# Designing a nanobody against an HTH LytTR-type domain-containing protein

Target, an HTH LytTR-type domain-containing protein from Flavobacteriaceae: MRSKYGLIEVPISTKEQPKKMKSITIVGNNKSESLTIFESDFIFARAQQNYVDVYFNTETGMQQETFRSTLSNIMKQLPKAWQVHRSYLVNLDYLQTVEGNARKRFIRISLTDETIPISQVYYKALTKRLSNSSQELQN

Starting nanobody, numbered sequentially along the chain: QVQLQESGGGLVQPGGSLRLSCAASGDISNLFFMGWYRQSPGKQRELVATILIRRSTYHVYSVKGRFTISRENAKNAWYLQMNSLKPEDTGVYYCHAKKRFSLPSWGQGTQVTVSS

In silico complex, binder last:
Amino acid sequence: MRSKYGLIEVPISTKEQPKKMKSITIVGNNKSESLTIFESDFIFARAQQNYVDVYFNTETGMQQETFRSTLSNIMKQLPKAWQVHRSYLVNLDYLQTVEGNARKRFIRISLTDETIPISQVYYKALTKRLSNSSQELQN
Amino acid sequence: QVQLQESGGGLVQPGGSLRLSCAASGDISNLFFMGWYRQSPGKQRELVATILIRRSTYHVYSVKGRFTISRENAKNAWYLQMNSLKPEDTGVYYCHAKKRFSLPSWGQGTQVTVSS
Repeated sequence: MRSKYGLIEVPISTKEQPKKMKSITIVGNNKSESLTIFESDFIFARAQQNYVDVYFNTETGMQQETFRSTLSNIMKQLPKAWQVHRSYLVNLDYLQTVEGNARKRFIRISLTDETIPISQVYYKALTKRLSNSSQELQN
Repeated sequence: QVQLQESGGGLVQPGGSLRLSCAASGDISNLFFMGWYRQSPGKQRELVATILIRRSTYHVYSVKGRFTISRENAKNAWYLQMNSLKPEDTGVYYCHAKKRFSLPSWGQGTQVTVSS
């Protein structure tokens, strides 16, 4: 009877499915000011006065850039943007929870503890969108 | 062009408070963003709080509800008040400043450790 110590050749199987990544370029009123990101890296945007702050994911964490623009103009350039408030766009792929009551509703998203308000005008459309996403997953 | 130096880090017990300071020097004109990021071991650097400057006003956004950012114009400084600290808040805290569509400036970081 022979005891054996040997090298067991273990197959290295690193299967990584390539993800289709679309990049977009966002510009404000000043076309020389532009930001190029992947669509999936958009997180949320907030309008304040004549500026729109766009938050996006990077290899070094969440970053922001501010455009001199309107929320409507920025929304048209962001395929993943969903408006939830007169001053806020959100990428619903980052949605964690919808919380609150009829007087005050808000979203929590991943990558930040900041809450995003939902105005009543947008609430019905948001809940319909979330219901359709659940049905699409079932189909 | 903008030099940033953090201070005020250290060891603190859970439930305690710390106040971080960021001093700015160099070409500080036209800064548009001022803020704080943190990095916990093994994680990406994340935004904690920011000040957005608009003409004669500024707007404060804190990503963590227990943390408050403030600015003192006369000293070219801004601060992060951290309350009700938890072990999860342990990490290196970086101050951050930038002009629009420019490379950001970062401090060297200050360690915050929340432990019994």

However plausible they seem, all structures and binding effects here are computed predictions, not measurements.

## 1. Leu103 to Pro

Grafting Leu103 to Pro, in CDR3, onto the starting nanobody greatly improves its predicted grip on the target. The starting design cannot be placed reliably on the target, whereas this variant can. Pro103 makes no lasting contact, so contacts do not explain the gain. Proline restricts the backbone and may help hold CDR3 in a useful shape. This variant becomes the baseline.

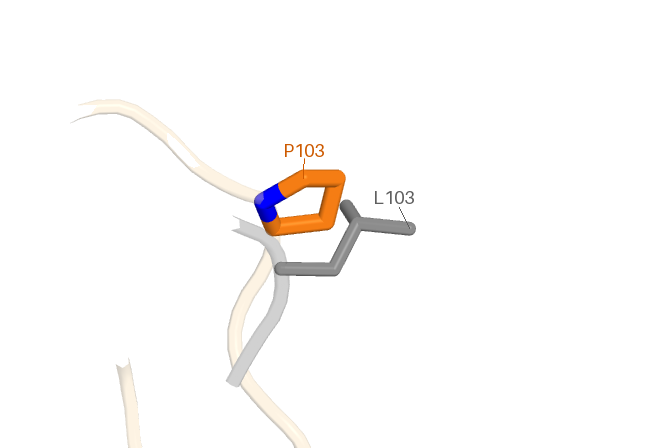
Leu103 to Pro, with the old side chain in gray and the new in orange; target residues, blue in these close-ups, are too distant to appear here. These views use one predicted model apiece and draw its polar contacts as dashes; a bond that most other predictions lack is treated as absent in the text.

## 2. Phe101 to Glu

Computationally, the binder carrying Phe101 to Glu, in CDR3, binds far less favorably than the baseline. Phe101 rests against the target's Glu33, Ser34, Glu65, Thr66 and Phe67, and its backbone hydrogen-bonds to Glu65. With glutamate, no dependable binding arrangement emerges. The mutation removes a broad aromatic surface and would put negative charge beside the target's glutamates, and both probably hurt. Phe101 stays.

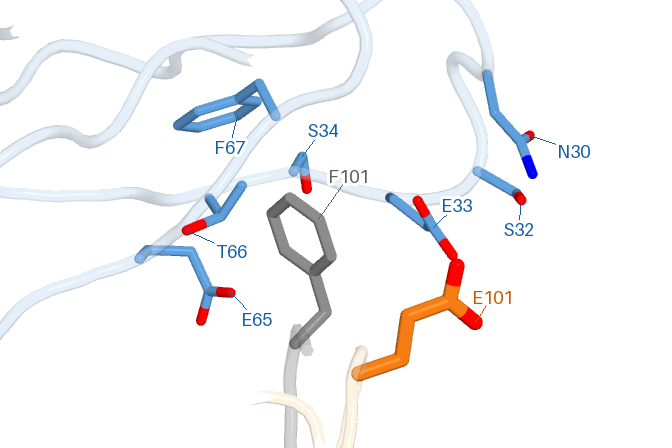
Phe101 to Glu, overlaid on the earlier pose, near the target's Glu33, Ser34, Glu65, Thr66 and Phe67.

## 3. Arg100 to Ser

The predicted effect of Arg100 to Ser, also in CDR3, is a large reduction in binding against the baseline. Arg100 forms a salt bridge with the target's Glu33 and a hydrogen bond to the backbone of Thr66. Serine is short and uncharged, and the variant's placement becomes uncertain. This acidic patch appears to reward a long, positive side chain, so Arg100 is kept.

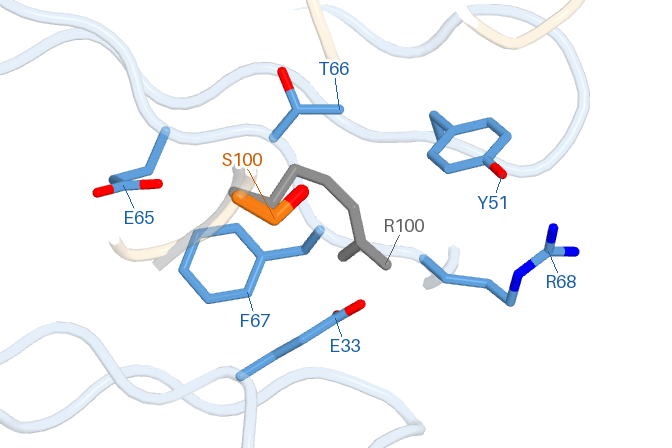
Arg100 to Ser, with the target's Glu33, Tyr51, Thr66 and Arg68 among the surrounding residues.

## 4. Phe32 to Gly and Phe101 to Tyr

Phe32 to Gly in CDR1 with Phe101 to Tyr in CDR3, compared with the baseline, is predicted to reduce affinity sharply. Phe32 lies against the target's Tyr51 and Thr66, while Phe101 fills the site beside Glu65 and Phe67. The variant has no reliable docked position. Glycine gives up side-chain packing, and tyrosine adds a hydroxyl that may not fit, but we cannot divide the blame. Neither is adopted.

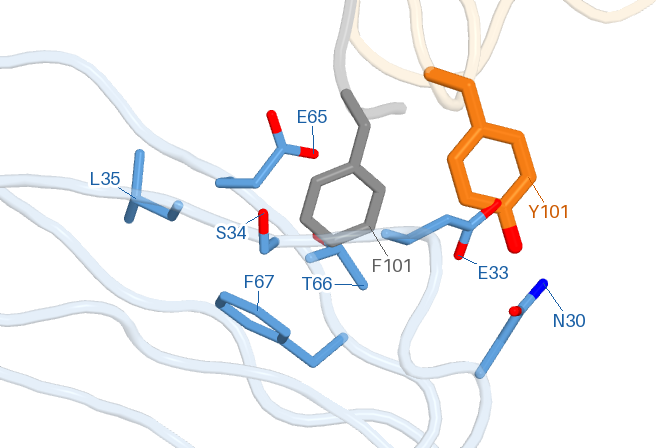
Phe101 to Tyr, superimposed on the earlier pose, beside the target's Glu33, Ser34, Glu65 and Phe67.

## 5. Tyr58 to Asn

Grafting Tyr58 to Asn, in CDR2, onto the baseline leaves its predicted grip essentially unchanged. Neither residue touches the target consistently, which probably explains why a large ring can be exchanged for a small amide. The baseline stays as it is.

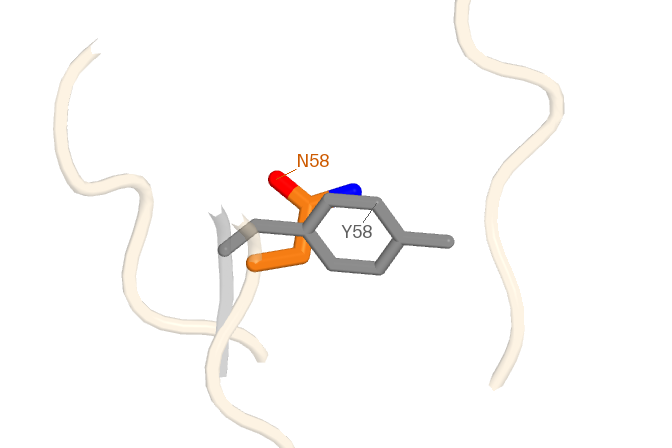
Tyr58 to Asn, with no target residue near enough to be shown.

## 6. Phe32 to Asn, Phe33 to Arg and Tyr58 to Asn

Computationally, the binder carrying Phe32 to Asn and Phe33 to Arg in CDR1, plus Tyr58 to Asn in CDR2, binds more favorably than the baseline. Phe32's packing against the target's Tyr51 and Thr66 gives way to a hydrogen bond from Asn32 to Thr66. Phe33 lay along the target's Gln64, Glu65 and Thr66, whereas Arg33 hydrogen-bonds to the backbone of Gln64. Asn58 remains out of steady contact.

Elsewhere, the binder's Thr50 loses its hydrogen bond to Gln64, His59 lets go of Gln48, and Arg55 moves against the target's like-charged Arg46. Since Tyr58 to Asn was neutral alone, the CDR1 pair is the likelier source of the gain: polar side chains may suit this polar strand. All three mutations enter the baseline.

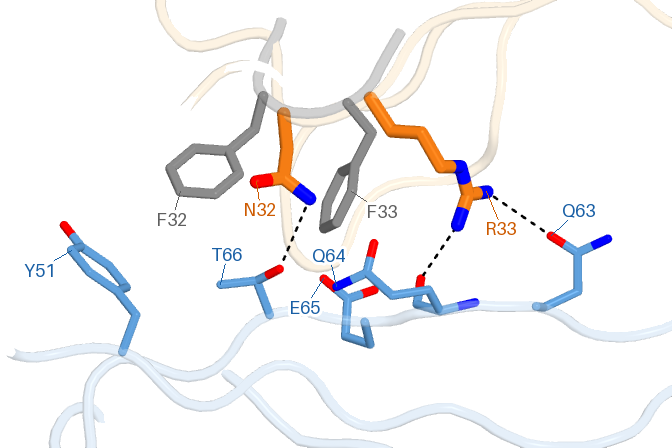
Phe33 to Arg and Phe32 to Asn, facing the target's Tyr51 and the stretch from Gln63 to Thr66.

## 7. Asn32 to Asp and Phe101 to Trp

The predicted effect of Asn32 to Asp in CDR1 with Phe101 to Trp in CDR3 is a steep reduction in binding against the baseline. The baseline has Asn32 bonded to the target's Thr66 and Phe101 seated beside Glu65 and Phe67, but this variant finds no convincing placement. Aspartate brings negative charge toward an acidic region, and tryptophan may be too bulky. Either could be responsible, and both are dropped.

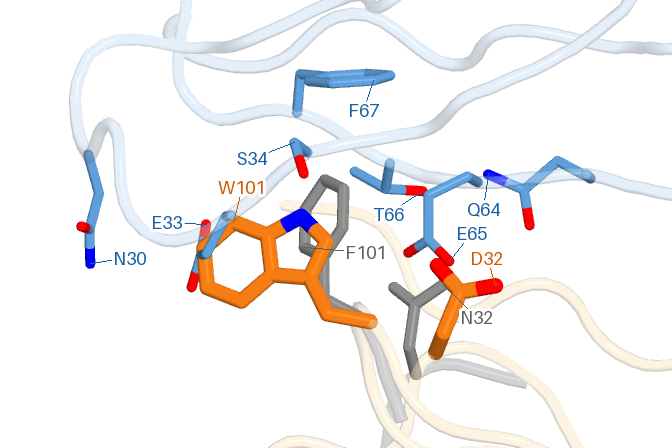
Phe101 to Trp and Asn32 to Asp, laid over the earlier pose, near the target's Glu33, Ser34 and Gln64 to Phe67.

## 8. Asn32 to Gln, Leu52 to Tyr and Arg55 to Val

Asn32 to Gln in CDR1, with Leu52 to Tyr and Arg55 to Val in CDR2, is predicted to reduce affinity greatly compared with the baseline. Before mutation, Asn32 bonds to the target's Thr66 and Leu52 leans on Gln64. Arg55, though close to Arg46, hydrogen-bonds to Gln48 and forms a salt bridge with Asp53. Afterward, the complex cannot be modelled with confidence. A longer amide, a bulkier ring and a lost charge are all possible causes, and none is isolated. The baseline stands.

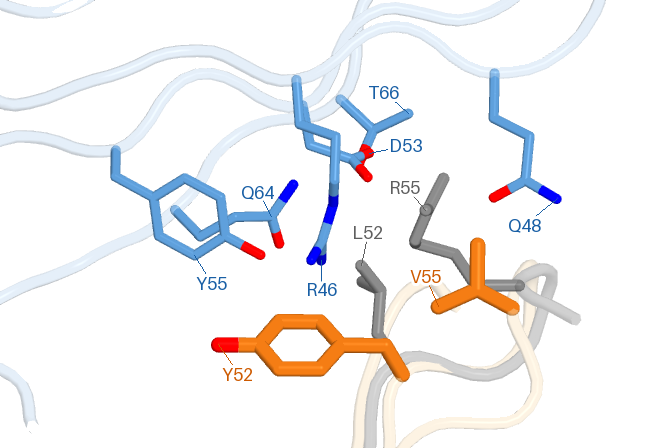
Arg55 to Val and Leu52 to Tyr, overlaid on the earlier pose, near the target's Arg46, Gln48, Asp53 and Gln64.

## 9. His59 to Trp

Grafting His59 to Trp, in CDR2, onto the baseline loosens its predicted grip. His59 only grazes the target's Arg46 and Glu114. Trp59 instead packs against Gln48, while the binder's Arg55 leaves Arg46. Added packing and less like-charge crowding both sound helpful, so the contacts do not explain the loss. His59 is retained.

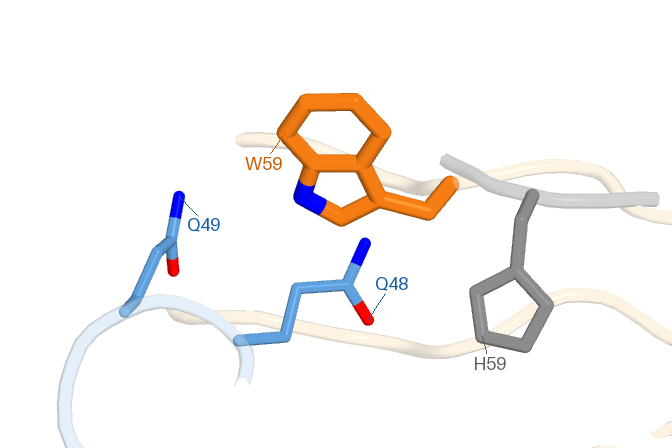
His59 to Trp, with the old binder superimposed on the new pose, beside the target's Gln48 and Gln49.

## 10. Asn32 to Leu

Computationally, the binder carrying Asn32 to Leu, in CDR1, binds far less favorably than the baseline. Leucine is similar in size to asparagine, but its side chain cannot hydrogen-bond to the target's Thr66, and no trustworthy pose remains. That bond may matter in the present loop. It is not a universal requirement, since the earlier design with Phe32 and Phe33 docked without it. Asn32 stays.

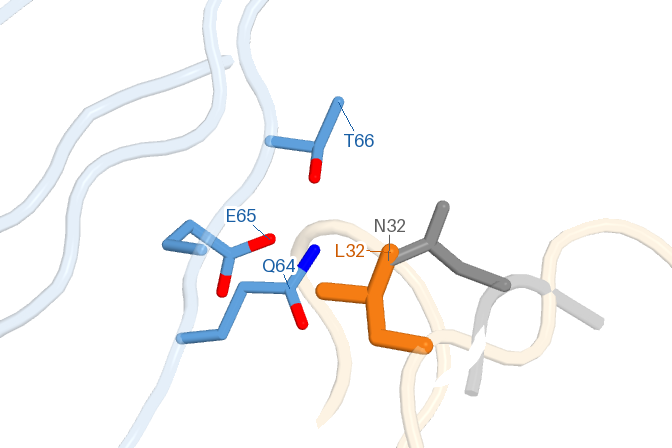
Asn32 to Leu, next to the target's Gln64, Glu65 and Thr66.

## 11. Asn32 to Phe, Arg33 to Phe and Pro103 to Leu

The predicted effect of Asn32 to Phe and Arg33 to Phe in CDR1, with Pro103 to Leu in CDR3, is a reduction in binding against the baseline. The CDR1 hydrogen bonds are replaced by packing, with Phe32 against the target's Tyr51 and Thr66 and Phe33 against Gln64. Position 103 still has no persistent contact.

The binder also shifts. His59 meets the target's Gln48, Arg55 trades the target's Arg46 for the equally positive Arg68, and the framework's Glu46 approaches the target's negative Asp113. The result agrees with variants 1 and 6, although a pose evidently can form without Pro103. None of these reversions is kept.

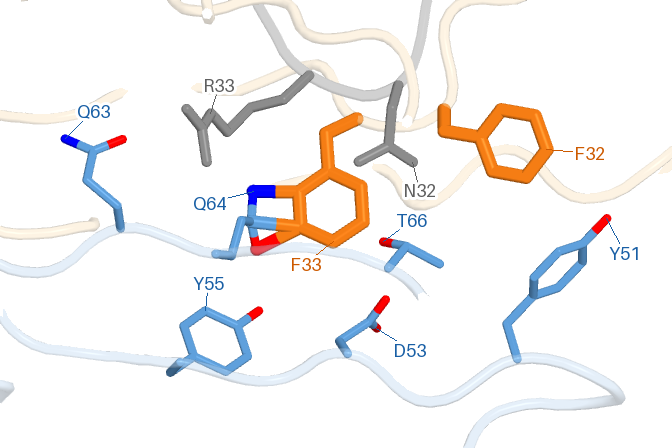
Arg33 to Phe and Asn32 to Phe, with the target's Tyr51, Gln64 and Thr66 among their neighbors.

## 12. Ser56 to Phe

Ser56 to Phe in CDR2, compared with the baseline, is predicted to enhance affinity. Ser56 has no regular partner, whereas Phe56 packs against the target's Gln49 and hydrogen-bonds to it through its own backbone. The binder's Asn32 now also packs against Thr66, Leu52 reaches Asp53, Arg33 gains a hydrogen bond to Gln64, and Arg55 moves away from Arg46. The ring plausibly gives CDR2 a surface to rest on, helping the rest of the interface settle. Phe56 joins the baseline.

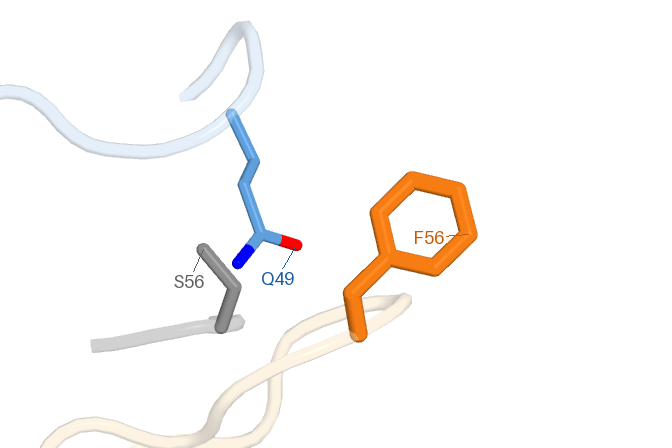
Ser56 to Phe, with the old binder laid over the new pose, beside the target's Gln49.

## 13. Arg54 to Ser and Phe56 to Ser

Grafting Arg54 to Ser and Phe56 to Ser, both in CDR2, onto the baseline greatly loosens its predicted grip. Arg54 packs against the target's Gln48, Gln49 and Tyr51 and forms a salt bridge with Asp53, though it lies near the like-charged Arg46. Ser54 keeps the Tyr51 contact and hydrogen-bonds to Asp53, but Ser56 loses hold of Gln49. The binder's Arg55 also loses its backbone bond to Gln49, and the new packing by Asn32 and Leu52 disappears. Removing both large side chains seems to leave CDR2 poorly supported. The baseline is unchanged.

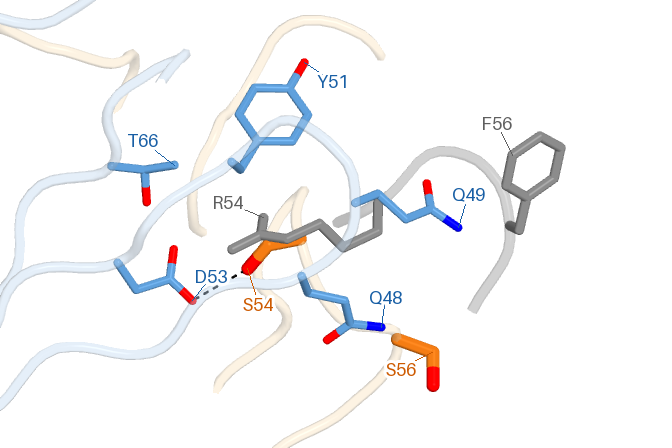
Arg54 to Ser and Phe56 to Ser, near the target's Gln48, Gln49, Tyr51 and Asp53.

## 14. Arg54 to Ser

Computationally, the binder carrying Arg54 to Ser alone binds more favorably than the baseline. Ser54 only brushes the target's Gln48 and Asp53, giving up the salt bridge but also the like-charge encounter with Arg46. The binder repositions: Arg33 bonds to the backbone of Gln64, the framework's Tyr37 bonds to Gln63, and Leu52 packs against Gln64. Asn32's packing on Thr66 goes, as do the backbone bonds from Arg55 and Phe56 to Gln49.

The gain may come from this reseating and from reduced repulsion. Because this variant differs from variant 13 only at position 56, the comparison also shows how strongly Phe56 is favored alongside Ser54. This becomes the baseline.

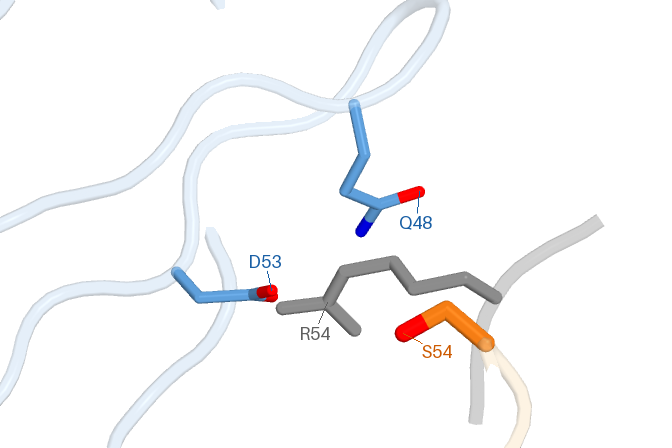
Arg54 to Ser, with the old binder overlaid on the new pose, near the target's Gln48 and Asp53.

## 15. Ser54 to Arg and Arg55 to Gly

The predicted effect of Ser54 to Arg with Arg55 to Gly, both in CDR2, is an improvement in binding over the baseline. Where serine hardly reached the target, Arg54 hydrogen-bonds to Gln48 and restores the salt bridge with Asp53. Neither Arg55 nor Gly55 holds a steady contact, and the binder's Tyr61 loses its packing against the target's Ser110.

This design differs from variant 12 only by Gly55, so that mutation is favorable when Arg54 is present. Glycine may let the loop bend more easily, or removing the neighboring charge may ease repulsion near the target's Arg46. Both mutations are kept.

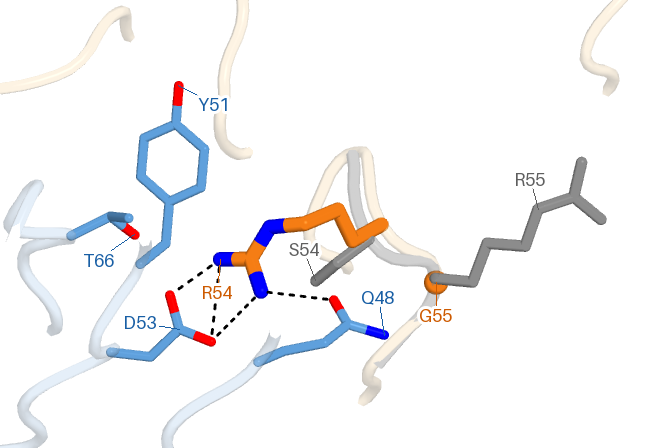
Ser54 to Arg and Arg55 to Gly, near the target's Gln48, Tyr51, Asp53 and Thr66.

## The resulting design

Variant 15 is the best overall, with a confidently modelled interface and far better predicted binding than the starting nanobody. It carries Asn32, Arg33, Gly55, Phe56, Asn58 and Pro103.

Its sequence: QVQLQESGGGLVQPGGSLRLSCAASGDISNLNRMGWYRQSPGKQRELVATILIRGFTNHVYSVKGRFTISRENAKNAWYLQMNSLKPEDTGVYYCHAKKRFSPPSWGQGTQVTVSS

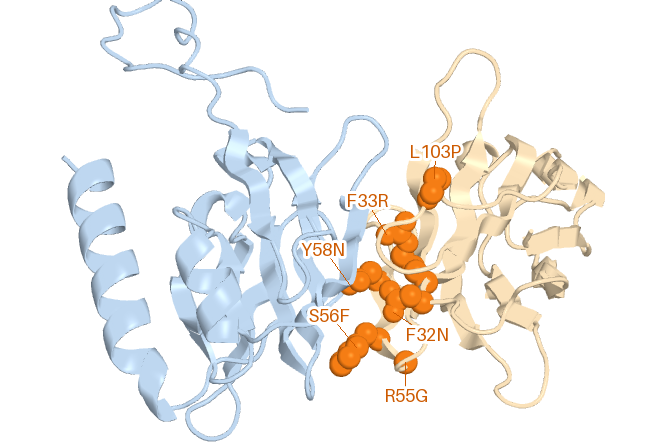
The whole complex, with the target in pale blue, the binder in pale orange and side chains that differ from the start as orange spheres.

## What this target wants from a binder

The predictions favor a binder built around the target's strand from Met62 to Phe67. In CDR3, they favor a long positive residue at 100 and phenylalanine at 101: Arg100 pairs with the target's Glu33, and Phe101 packs between Ser34 and Phe67. Lys98 adds a salt bridge to Glu65, while Pro103 appears to help indirectly. In CDR1, they favor hydrogen-bonding side chains, with Asn32 reaching Thr66 and Arg33 reaching Gln63 and Gln64.

In CDR2, the preferred combination is Arg54 for the target's Asp53 and Gln48, glycine at 55, and an aromatic Phe56, which ends up against Arg46 and Gln48. Leu52 packs against Asp53 and Gln64. In the final pose, Asn58 hydrogen-bonds to the target's Tyr55, Thr112 and Glu114, and His59 to Asp113, although Asn58 was neutral when tested alone. The framework contributes too, with Tyr37 bonding to Gln63 and Leu47 meeting Thr60 and Met62.

The predictions disfavor glutamate at 101, serine at 100, leucine at 32, tryptophan at 59, and serine at both 54 and 56. Tyrosine and tryptophan at 101 are suspect, but were tested only alongside other mutations. Near the target's Arg46, the models prefer one well-placed arginine to an adjacent pair.